Scientist: The target is a DUF2867 domain-containing protein from Allobranchiibius.

Target sequence: MTARTAGRRGGVRRLTGADAEGAGHRATIGDWAQGFAVALAQDDPRSGEQLARAMFEGAPAPVRRLLEAGWRLVLGLRLLPAASDRAIVGWAISSSTDEEVVLTADSRLLTAVKIVRRDGPELIATTSVRYESKWGRLVWPVVLPAHLVIEPYLLGRAARSHRASGAG

Starting minibinder: SERLEELRAIYDYLRRKYGDDSPIVKLFRILLDIFAEARDSDPEASAVIYEGIKDLFRNVERAARAA

Predicted starting complex, target first:
């Protein structure tokens, strides 16, 4: 029997090449980019914005605090209030459609864009960065391994949360 | 498991070197908790996470030696 779809074997995978850079997406900015993908259940009705909220607002409290501290204290990002309906965990929503949400934040060190989107059977999260100073270029690689731990963790949790939610 | 034991050993080493109140130690505590949860719920993601934690530790040690 052939497998039903390639995406049904999914754990989270790191995107490579043009996929990692968010190839063709107009919101992507250009000095550094990385993405992850995971299979999304065919019956998952959630929009890109709902999926992004599942990723970040659904994160365990210690993880959310770590992200906020890293964003505010290490990267210096200017985040909106946590309660703002124009933001997800302080990241400004620059656009939101059924398929995707684009989140932005900036500091003196760098400007960052996060895109959470559905693409066929997959949920995709990408982060792209433009360095605004030489210090941003030096600081980003220091925090990057933490990003590479936390993003796939949250993406996988978000994809699974539809199943848990449906059961409960 | 051997990965979890290794990461606990890294965490214990960082505690001895930097003290419990160090931001580095607090960070790695959270990363260890992330790995433990992922190992139970998403084994493929746990492998990516394990490698990321190891890379972060290598970066911390590299920076410490350069100072």
């Amino acid at each position: 029997m052939t497998a039903r779809t390639a995406g049904r074997r999914g754990g989270v995978r790191r995107l490579t090449g043009a996929d990692a850079e968010g190839a063709g997406h107009r919101a992507t900015i250009g000095d550094w980019a990385q993405g992850f993908a995971v299979a999304l259940a065919q019956d998952d009705p959630r929009s890109g914005e709902q999926l992004a909220r599942a990723m970040f607002e659904g994160a365990p409290a210690p993880v959310r605090r770590l992200l906020e501290a890293g964003w505010r204290l290490v990267l210096g990002l200017r985040l909106l209030p946590a309660a703002s309906d124009r933001a997800i965990v302080g990241w400004a929503i620059s656009s939101s459609t059924d398929e995707e949400v684009v989140l932005t934040a900036d500091s003196r060190l760098l400007t960052a864009v996060k895109i959470v989107r559905r693409d066929g059977p997959e949920l995709i999260a990408t982060t792209s960065v433009r360095y605004e100073s030489k210090w941003g270029r030096l600081v980003w690689p220091v925090v990057l391994p933490a990003h590479l731990v936390i993003e796939p963790y949250l993406l996988g949790r978000a994809a699974r949360s539809h199943r848990a939610s449906g059961a409960g | 498991s051997e990965r979890l034991e290794e990461l606990r050993a890294i965490y214990d080493y960082l505690r001895r070197k930097y003290g419990d109140d160090s931001p580095i130690v607090k960070l790695f505590r959270i990363l260890l908790d992330i790995f433990a949860e992922a190992r139970d719920s998403d084994p493929e993601a746990s492998a990516v996470i394990y490698e990321g934690i190891k890379d972060l530790f290598r970066n911390v040690e590299r920076a410490a030696r350069a100072a």

Every structure and effect described here comes from prediction rather than measurement.

What happens if the binder takes Glu37 to His, Ser41 to Gln and Ile49 to Tyr?

Colleague: The modelled interface deteriorates sharply. Originally, Glu37 hydrogen-bonds to target Tyr153 and pairs with Arg157, Ser41 bonds to target Arg160, and Ile49 rests on target Val149 and Tyr153. The variant cannot be placed reliably, so the cause is unclear. The starting design remains our template.

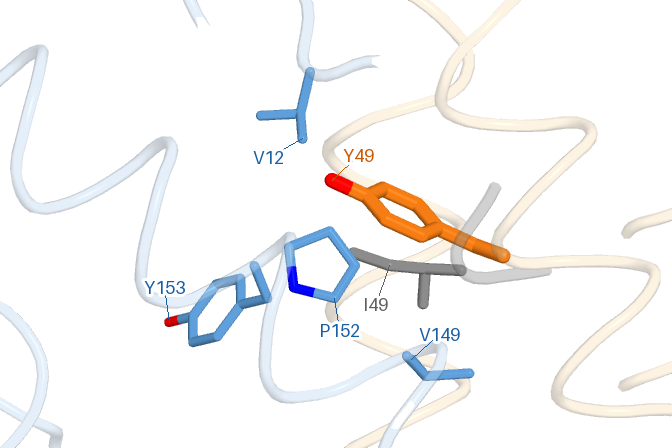
Binder Ile49 to Tyr near target Val149 and Tyr153, with the old side chain gray, the new one orange and target residues blue. Here and below, any dashes link polar atoms that lie close in one sampled model; the text follows the consensus of the predictions, so the two can differ.

Scientist: What about Val48 to Ile, Ile49 to Ala and Leu56 to Phe?

Colleague: The modelled interface improves greatly, making this the template. Ile48 keeps valine's contact with target Pro152 and adds Phe36, while Ala49 and Phe56 only graze the target. Binder Leu31 and Ile34 both gain target Ile150. The helices may settle more snugly, though no single replacement can take the credit.

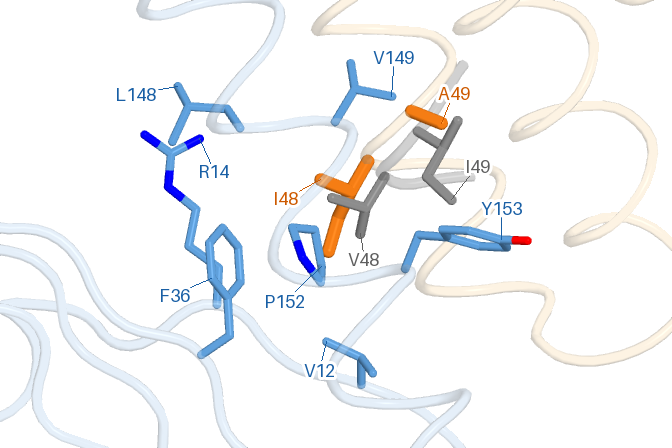
Val48 to Ile and Ile49 to Ala beside target Phe36, Val149 and Pro152.

Scientist: And Ile53 to Thr, Asp55 to Gln and Asn59 to Leu?

Colleague: The modelled interface is essentially unchanged, so the template stays. Position 53 still skims target Val149, and position 55 still lies against target Pro145. Leu59 reaches target Val142, where asparagine only brushed nearby prolines, but the set brings no net benefit.

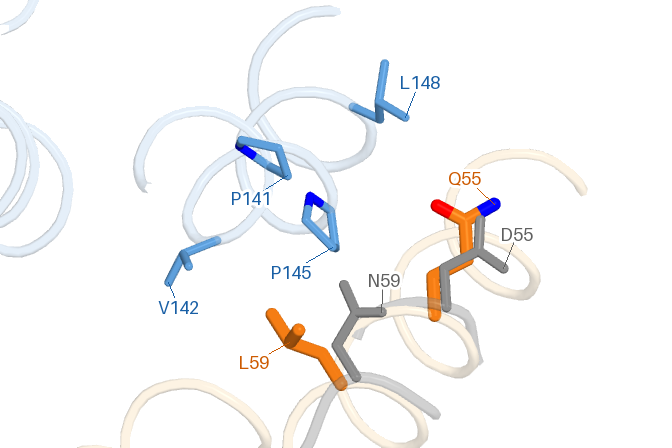
Asn59 to Leu and Asp55 to Gln near target Pro141, Val142 and Pro145.

Scientist: Suppose Asn59 to Leu comes with Asp42 to Gln and Glu44 to Trp?

Colleague: Then the modelled interface deteriorates badly, with no dependable placement. The template's Asp42 bonds to the backbone of target Val12 and forms a salt bridge with Arg160. Neutral glutamine cannot supply that charge, and tryptophan may be too bulky where Glu44 meets target Val12.

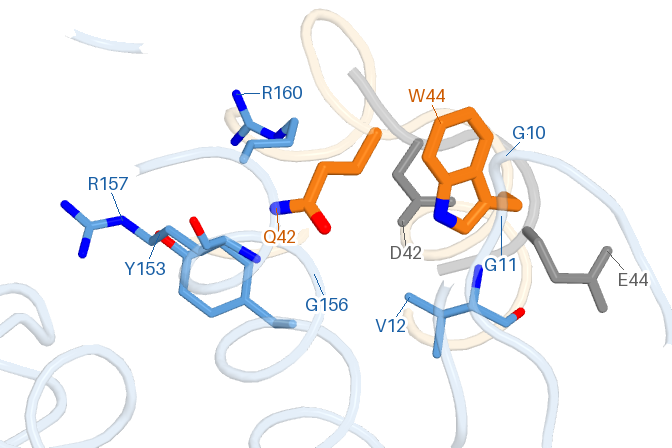
Asp42 to Gln and Glu44 to Trp by target Gly11, Val12 and Arg160.

Scientist: How do Glu37 to Asp, Asp55 to Gln and Asn59 to Leu fare?

Colleague: The modelled interface improves, and all three enter the template. Asp37 keeps the hydrogen bond and packing with target Tyr153, Gln55 stays on target Pro145, and Leu59 covers target Val142 and Pro145. The latter two replacements made no difference alongside Thr53, so either the shorter acid helps or threonine was masking their benefit.

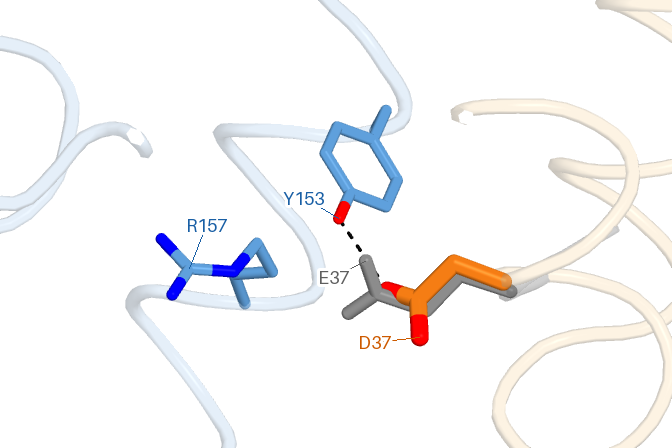
Glu37 to Asp beside target Tyr153 and Arg157.

Scientist: What follows from Ile30 to Leu, Ile34 to Gln and Ile48 to Phe?

Colleague: A large deterioration of the modelled interface, leaving the binder's position uncertain. Ile34 normally sits among target Val63, Val149, Ile150 and Tyr153, a hydrophobic patch that probably suits an amide poorly. Reshaping positions 30 and 48 could also disturb their packing.

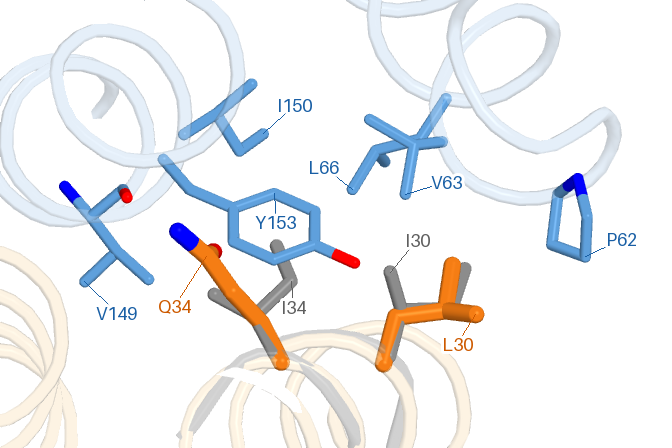
Ile34 to Gln and Ile30 to Leu, overlaid on the template's pose, near target Val63, Leu66 and Ile150.

Scientist: And Leu27 to His, Ile34 to Val and Glu44 to Met?

Colleague: The modelled interface deteriorates steeply. His27 and Met44 retain the contacts with target Leu66 and Gly11, respectively. Val34 keeps target Val149 and Tyr153 but loses Val63 and Ile150, suggesting that isoleucine's extra carbon helps span the patch.

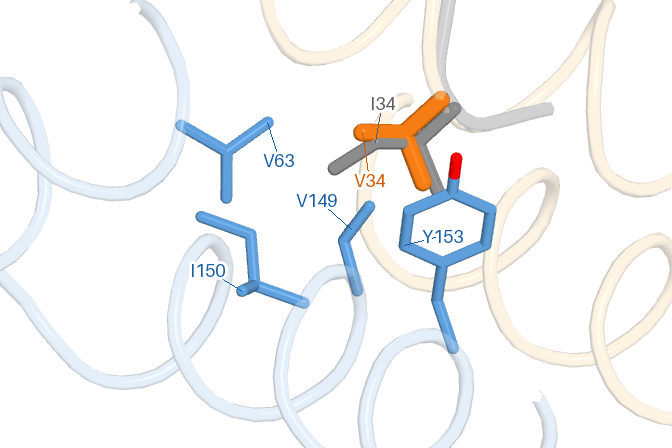
Ile34 to Val among target Val63, Val149, Ile150 and Tyr153.

Scientist: What do Ala38 to Ile, Asp42 to Glu and Leu59 to Ala do?

Colleague: They make the modelled interface deteriorate greatly. Ile38 gains packing against target Tyr153, and Glu42 preserves the bonds to target Val12 and Arg160. However, Ala59 lets go of target Val142 and Pro145, binder Asp37 loses its hydrogen bond, and binder Ile30 and Ile34 leave target Val63. Those losses plausibly outweigh the gains.

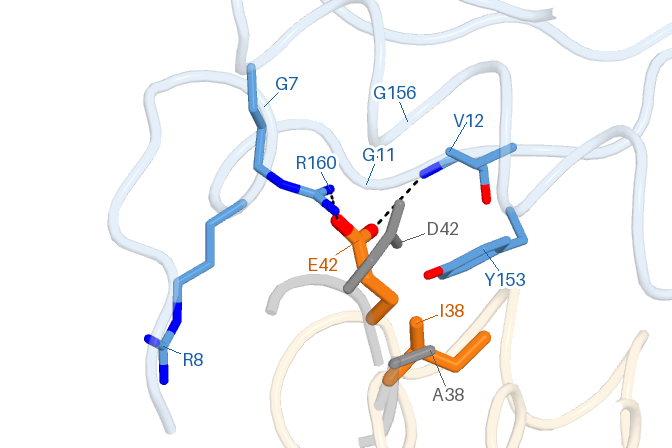
Asp42 to Glu and Ala38 to Ile near target Val12, Tyr153 and Arg160.

Scientist: How about Leu31 to Ala, Glu51 to Ala and Ile53 to Val?

Colleague: Here too the modelled interface deteriorates sharply. Leu31 lies against target Ala146, Val149 and Ile150, and alanine holds none of them. Positions 51 and 53 had little contact to lose, so removing the leucine is the likeliest cause.

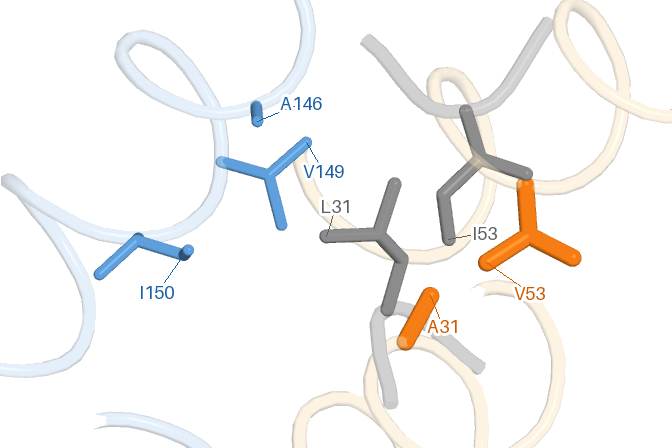
Leu31 to Ala and Ile53 to Val opposite target Ala146, Val149 and Ile150.

Scientist: What does Ala49 to Glu do alone?

Colleague: The modelled interface deteriorates severely, and no trustworthy arrangement emerges. Ala49 lightly touches target Val149, so glutamate would probably bring a charge against a nonpolar surface, giving up water without gaining a partner.

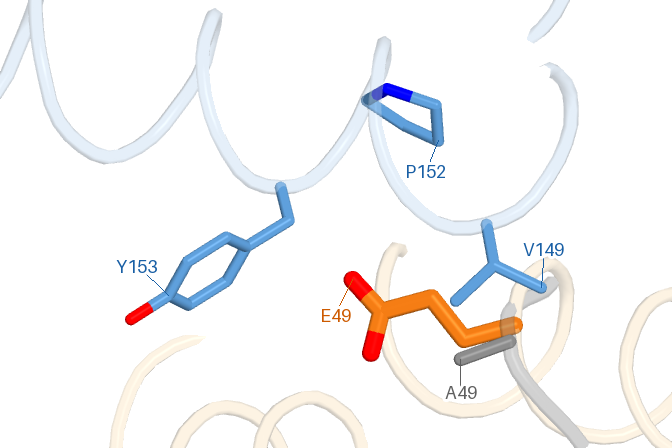
Ala49 to Glu beside target Val149, Pro152 and Tyr153.

Scientist: And Glu44 to Gly alone?

Colleague: The modelled interface improves, and Gly44 joins the template. Glutamate's packing against target Gly11 gives way to a hydrogen bond between the binder's backbone and that of target Gly10. Binder Ala45, Ile48 and Ala49 gain target Pro152, Arg14 and Val149, respectively, although binder Ile30 loses target Val63. Dropping the side chain may let the target's loop come closer.

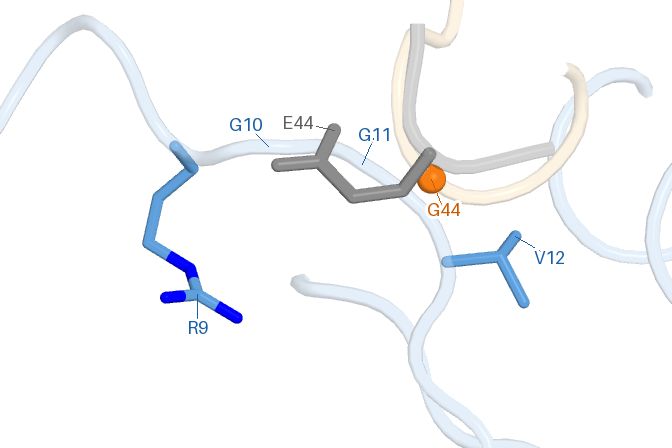
Glu44 to Gly alongside target Gly10, Gly11 and Val12.

Scientist: What about its neighbour, Ala45 to Met?

Colleague: With that replacement, the modelled interface deteriorates. Methionine keeps target Pro152 and trades Val12 for Val149 and Tyr153. Meanwhile binder Ser41 loses its bond to target Arg160, and binder Ile34 and Asp42 lose some packing. The longer side chain seems to nudge its neighbours away.

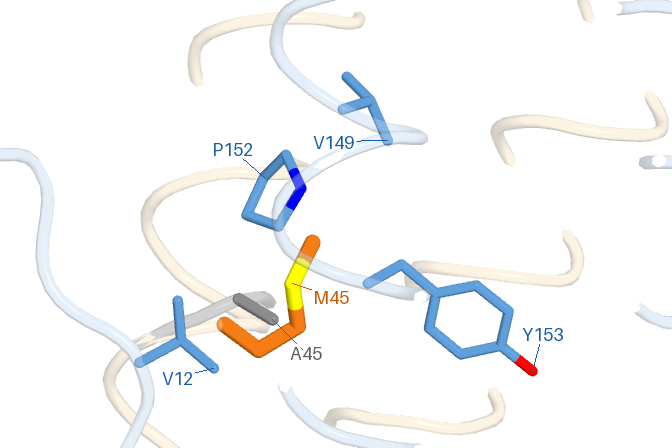
Ala45 to Met among target Val12, Val149, Pro152 and Tyr153.

Scientist: Take Ser41 to Tyr, Pro43 to Ser and Ala49 to Met.

Colleague: The modelled interface holds about level, and the template is kept. Tyr41 lies against target Arg160 instead of hydrogen-bonding to it, while Ser43, like proline, grazes target Gly10. Met49 touches target Tyr153 as well as Val149, so a larger, flexible side chain can fit there, at least in this combination.

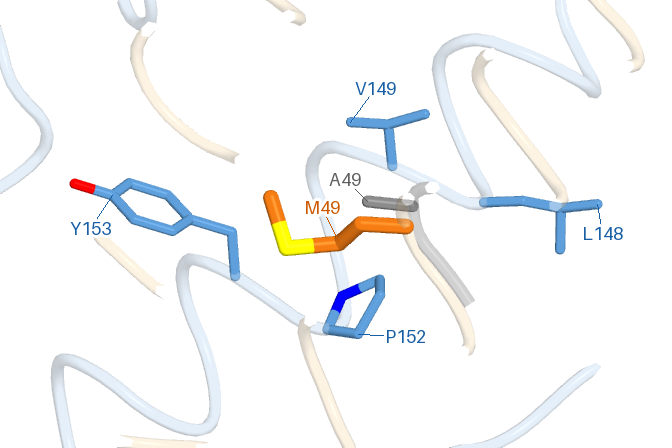
Ala49 to Met near target Val149 and Tyr153.

Scientist: What comes of Leu31 to Tyr, Ser41 to Trp and Asp42 to Tyr?

Colleague: The modelled interface deteriorates heavily, and the binder sits differently. Trp41 and Tyr42 find new partners, including target Pro152 and Phe36, respectively, but both links to target Arg160 disappear. Tyr31 also abandons target Val149 and Ile150. The new aromatic contacts apparently cannot compensate.

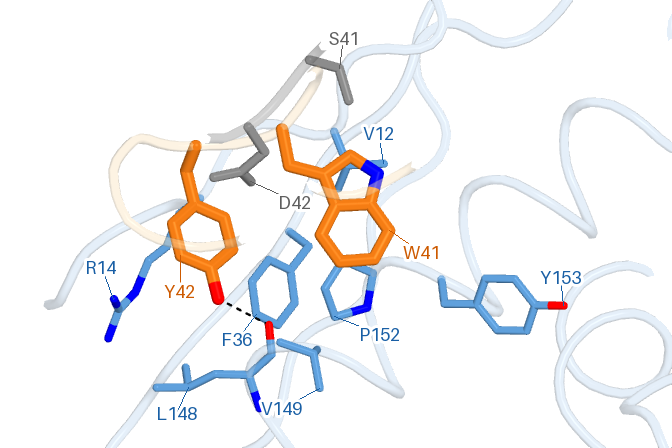
Asp42 to Tyr and Ser41 to Trp near target Val12, Phe36 and Pro152, with the template overlaid on the variant's pose.

Scientist: And Leu31 to Pro, Asp42 to Glu and Gly52 to Phe?

Colleague: The modelled interface deteriorates drastically. Without a reliable placement, explanations are tentative: proline could disrupt the helix where Leu31 meets target Val149 and Ile150, and phenylalanine could crowd the spot where Gly52 skims target Pro145 and Val149. Glu42 also lengthens the acid facing target Arg160.

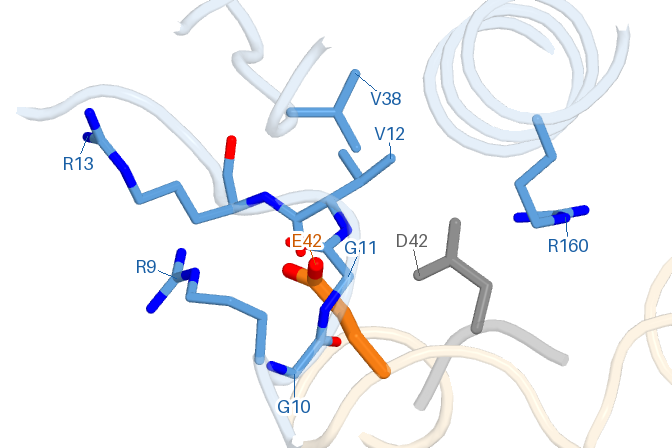
Asp42 to Glu, overlaid on the template's pose, by target Gly11, Val12 and Arg160.

Scientist: How does the variant with Pro43 to Met, Ala49 to Val and Ile53 to Val compare?

Colleague: Its modelled interface deteriorates. Position 43 moves from near target Gly10 onto Tyr153, Gly156, Arg157 and Arg160. Val49 shifts to target Tyr153, and Val53 settles on target Val149. The cost may lie in two lost hydrogen bonds, from binder Ser41 to target Arg160 and from binder Asp42 to target Val12.

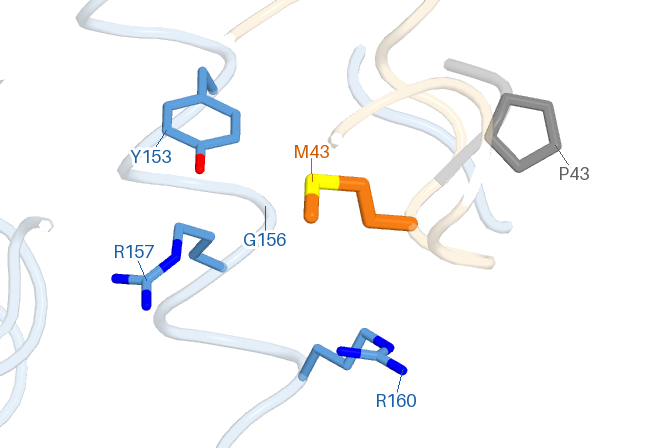
Pro43 to Met near target Tyr153, Arg157 and Arg160, with the template overlaid on the variant's pose.

Scientist: What about Ile34 to Tyr, Asp37 to Leu and Asp42 to Trp?

Colleague: The modelled interface deteriorates greatly, with no clear docking position. Leucine cannot reproduce Asp37's hydrogen bond to target Tyr153, nor tryptophan Asp42's salt bridge to target Arg160. Tyrosine may also overfill the space Ile34 occupies.

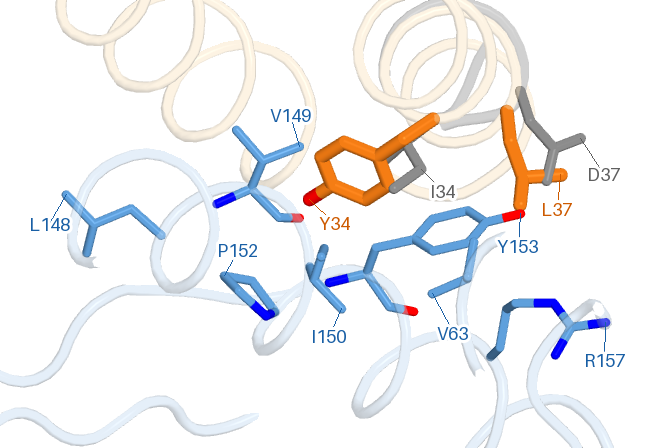
Ile34 to Tyr and Asp37 to Leu, overlaid on the template's pose, near target Val63, Ile150 and Tyr153.

Scientist: And Ile30 to Thr, Ala49 to Leu and Gly52 to Ser?

Colleague: The modelled interface deteriorates markedly, and the variant has no convincing placement. Threonine offers less nonpolar surface than Ile30 to target Pro62 and Leu66, while enlarging positions 49 and 52 together might crowd target Val149. These effects cannot be separated.

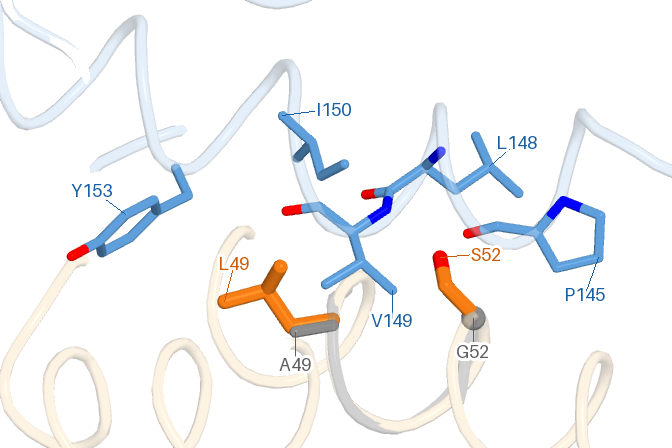
Gly52 to Ser and Ala49 to Leu, overlaid on the template's pose, beside target Pro145 and Val149.

Scientist: Which design comes out best overall?

Colleague: The template carrying Glu37 to Asp, Glu44 to Gly, Val48 to Ile, Ile49 to Ala, Asp55 to Gln, Leu56 to Phe and Asn59 to Leu. Its interface is confidently predicted and greatly improved over the start.

Its sequence is: SERLEELRAIYDYLRRKYGDDSPIVKLFRILLDIFADARDSDPGASAIAYEGIKQFFRLVERAARAA

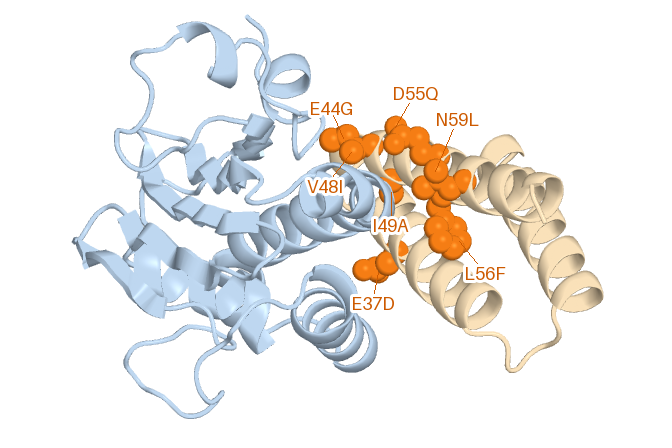
The final complex, with the target pale blue, the binder pale orange and side chains that differ from the start as orange spheres.

Scientist: So what does this target want from a binder?

Colleague: The predictions favor aliphatic side chains along its hydrophobic face. Binder Leu31 and Ile34 cover target Val149 and Ile150, flanked by binder Leu27 and Ile30 on target Leu66. Binder Ile48 reaches target Phe36 and Pro152, while binder Gln55 and Leu59 meet target Pro145.

They also favor short polar partners: binder Asp37 for target Tyr153, and binder Ser41 and Asp42 for target Arg160, with Asp42 also holding the backbone of target Val12. Near that target loop, glycine at binder position 44 and alanine at 45 are each supported by a single replacement.

The predictions argue against glutamate at binder position 49 and methionine at 45. Every variant replacing Leu31, Ile34 or Asp42 also fares much worse, though always with other replacements present. Added bulk is best avoided where it gains contacts at the expense of those three residues.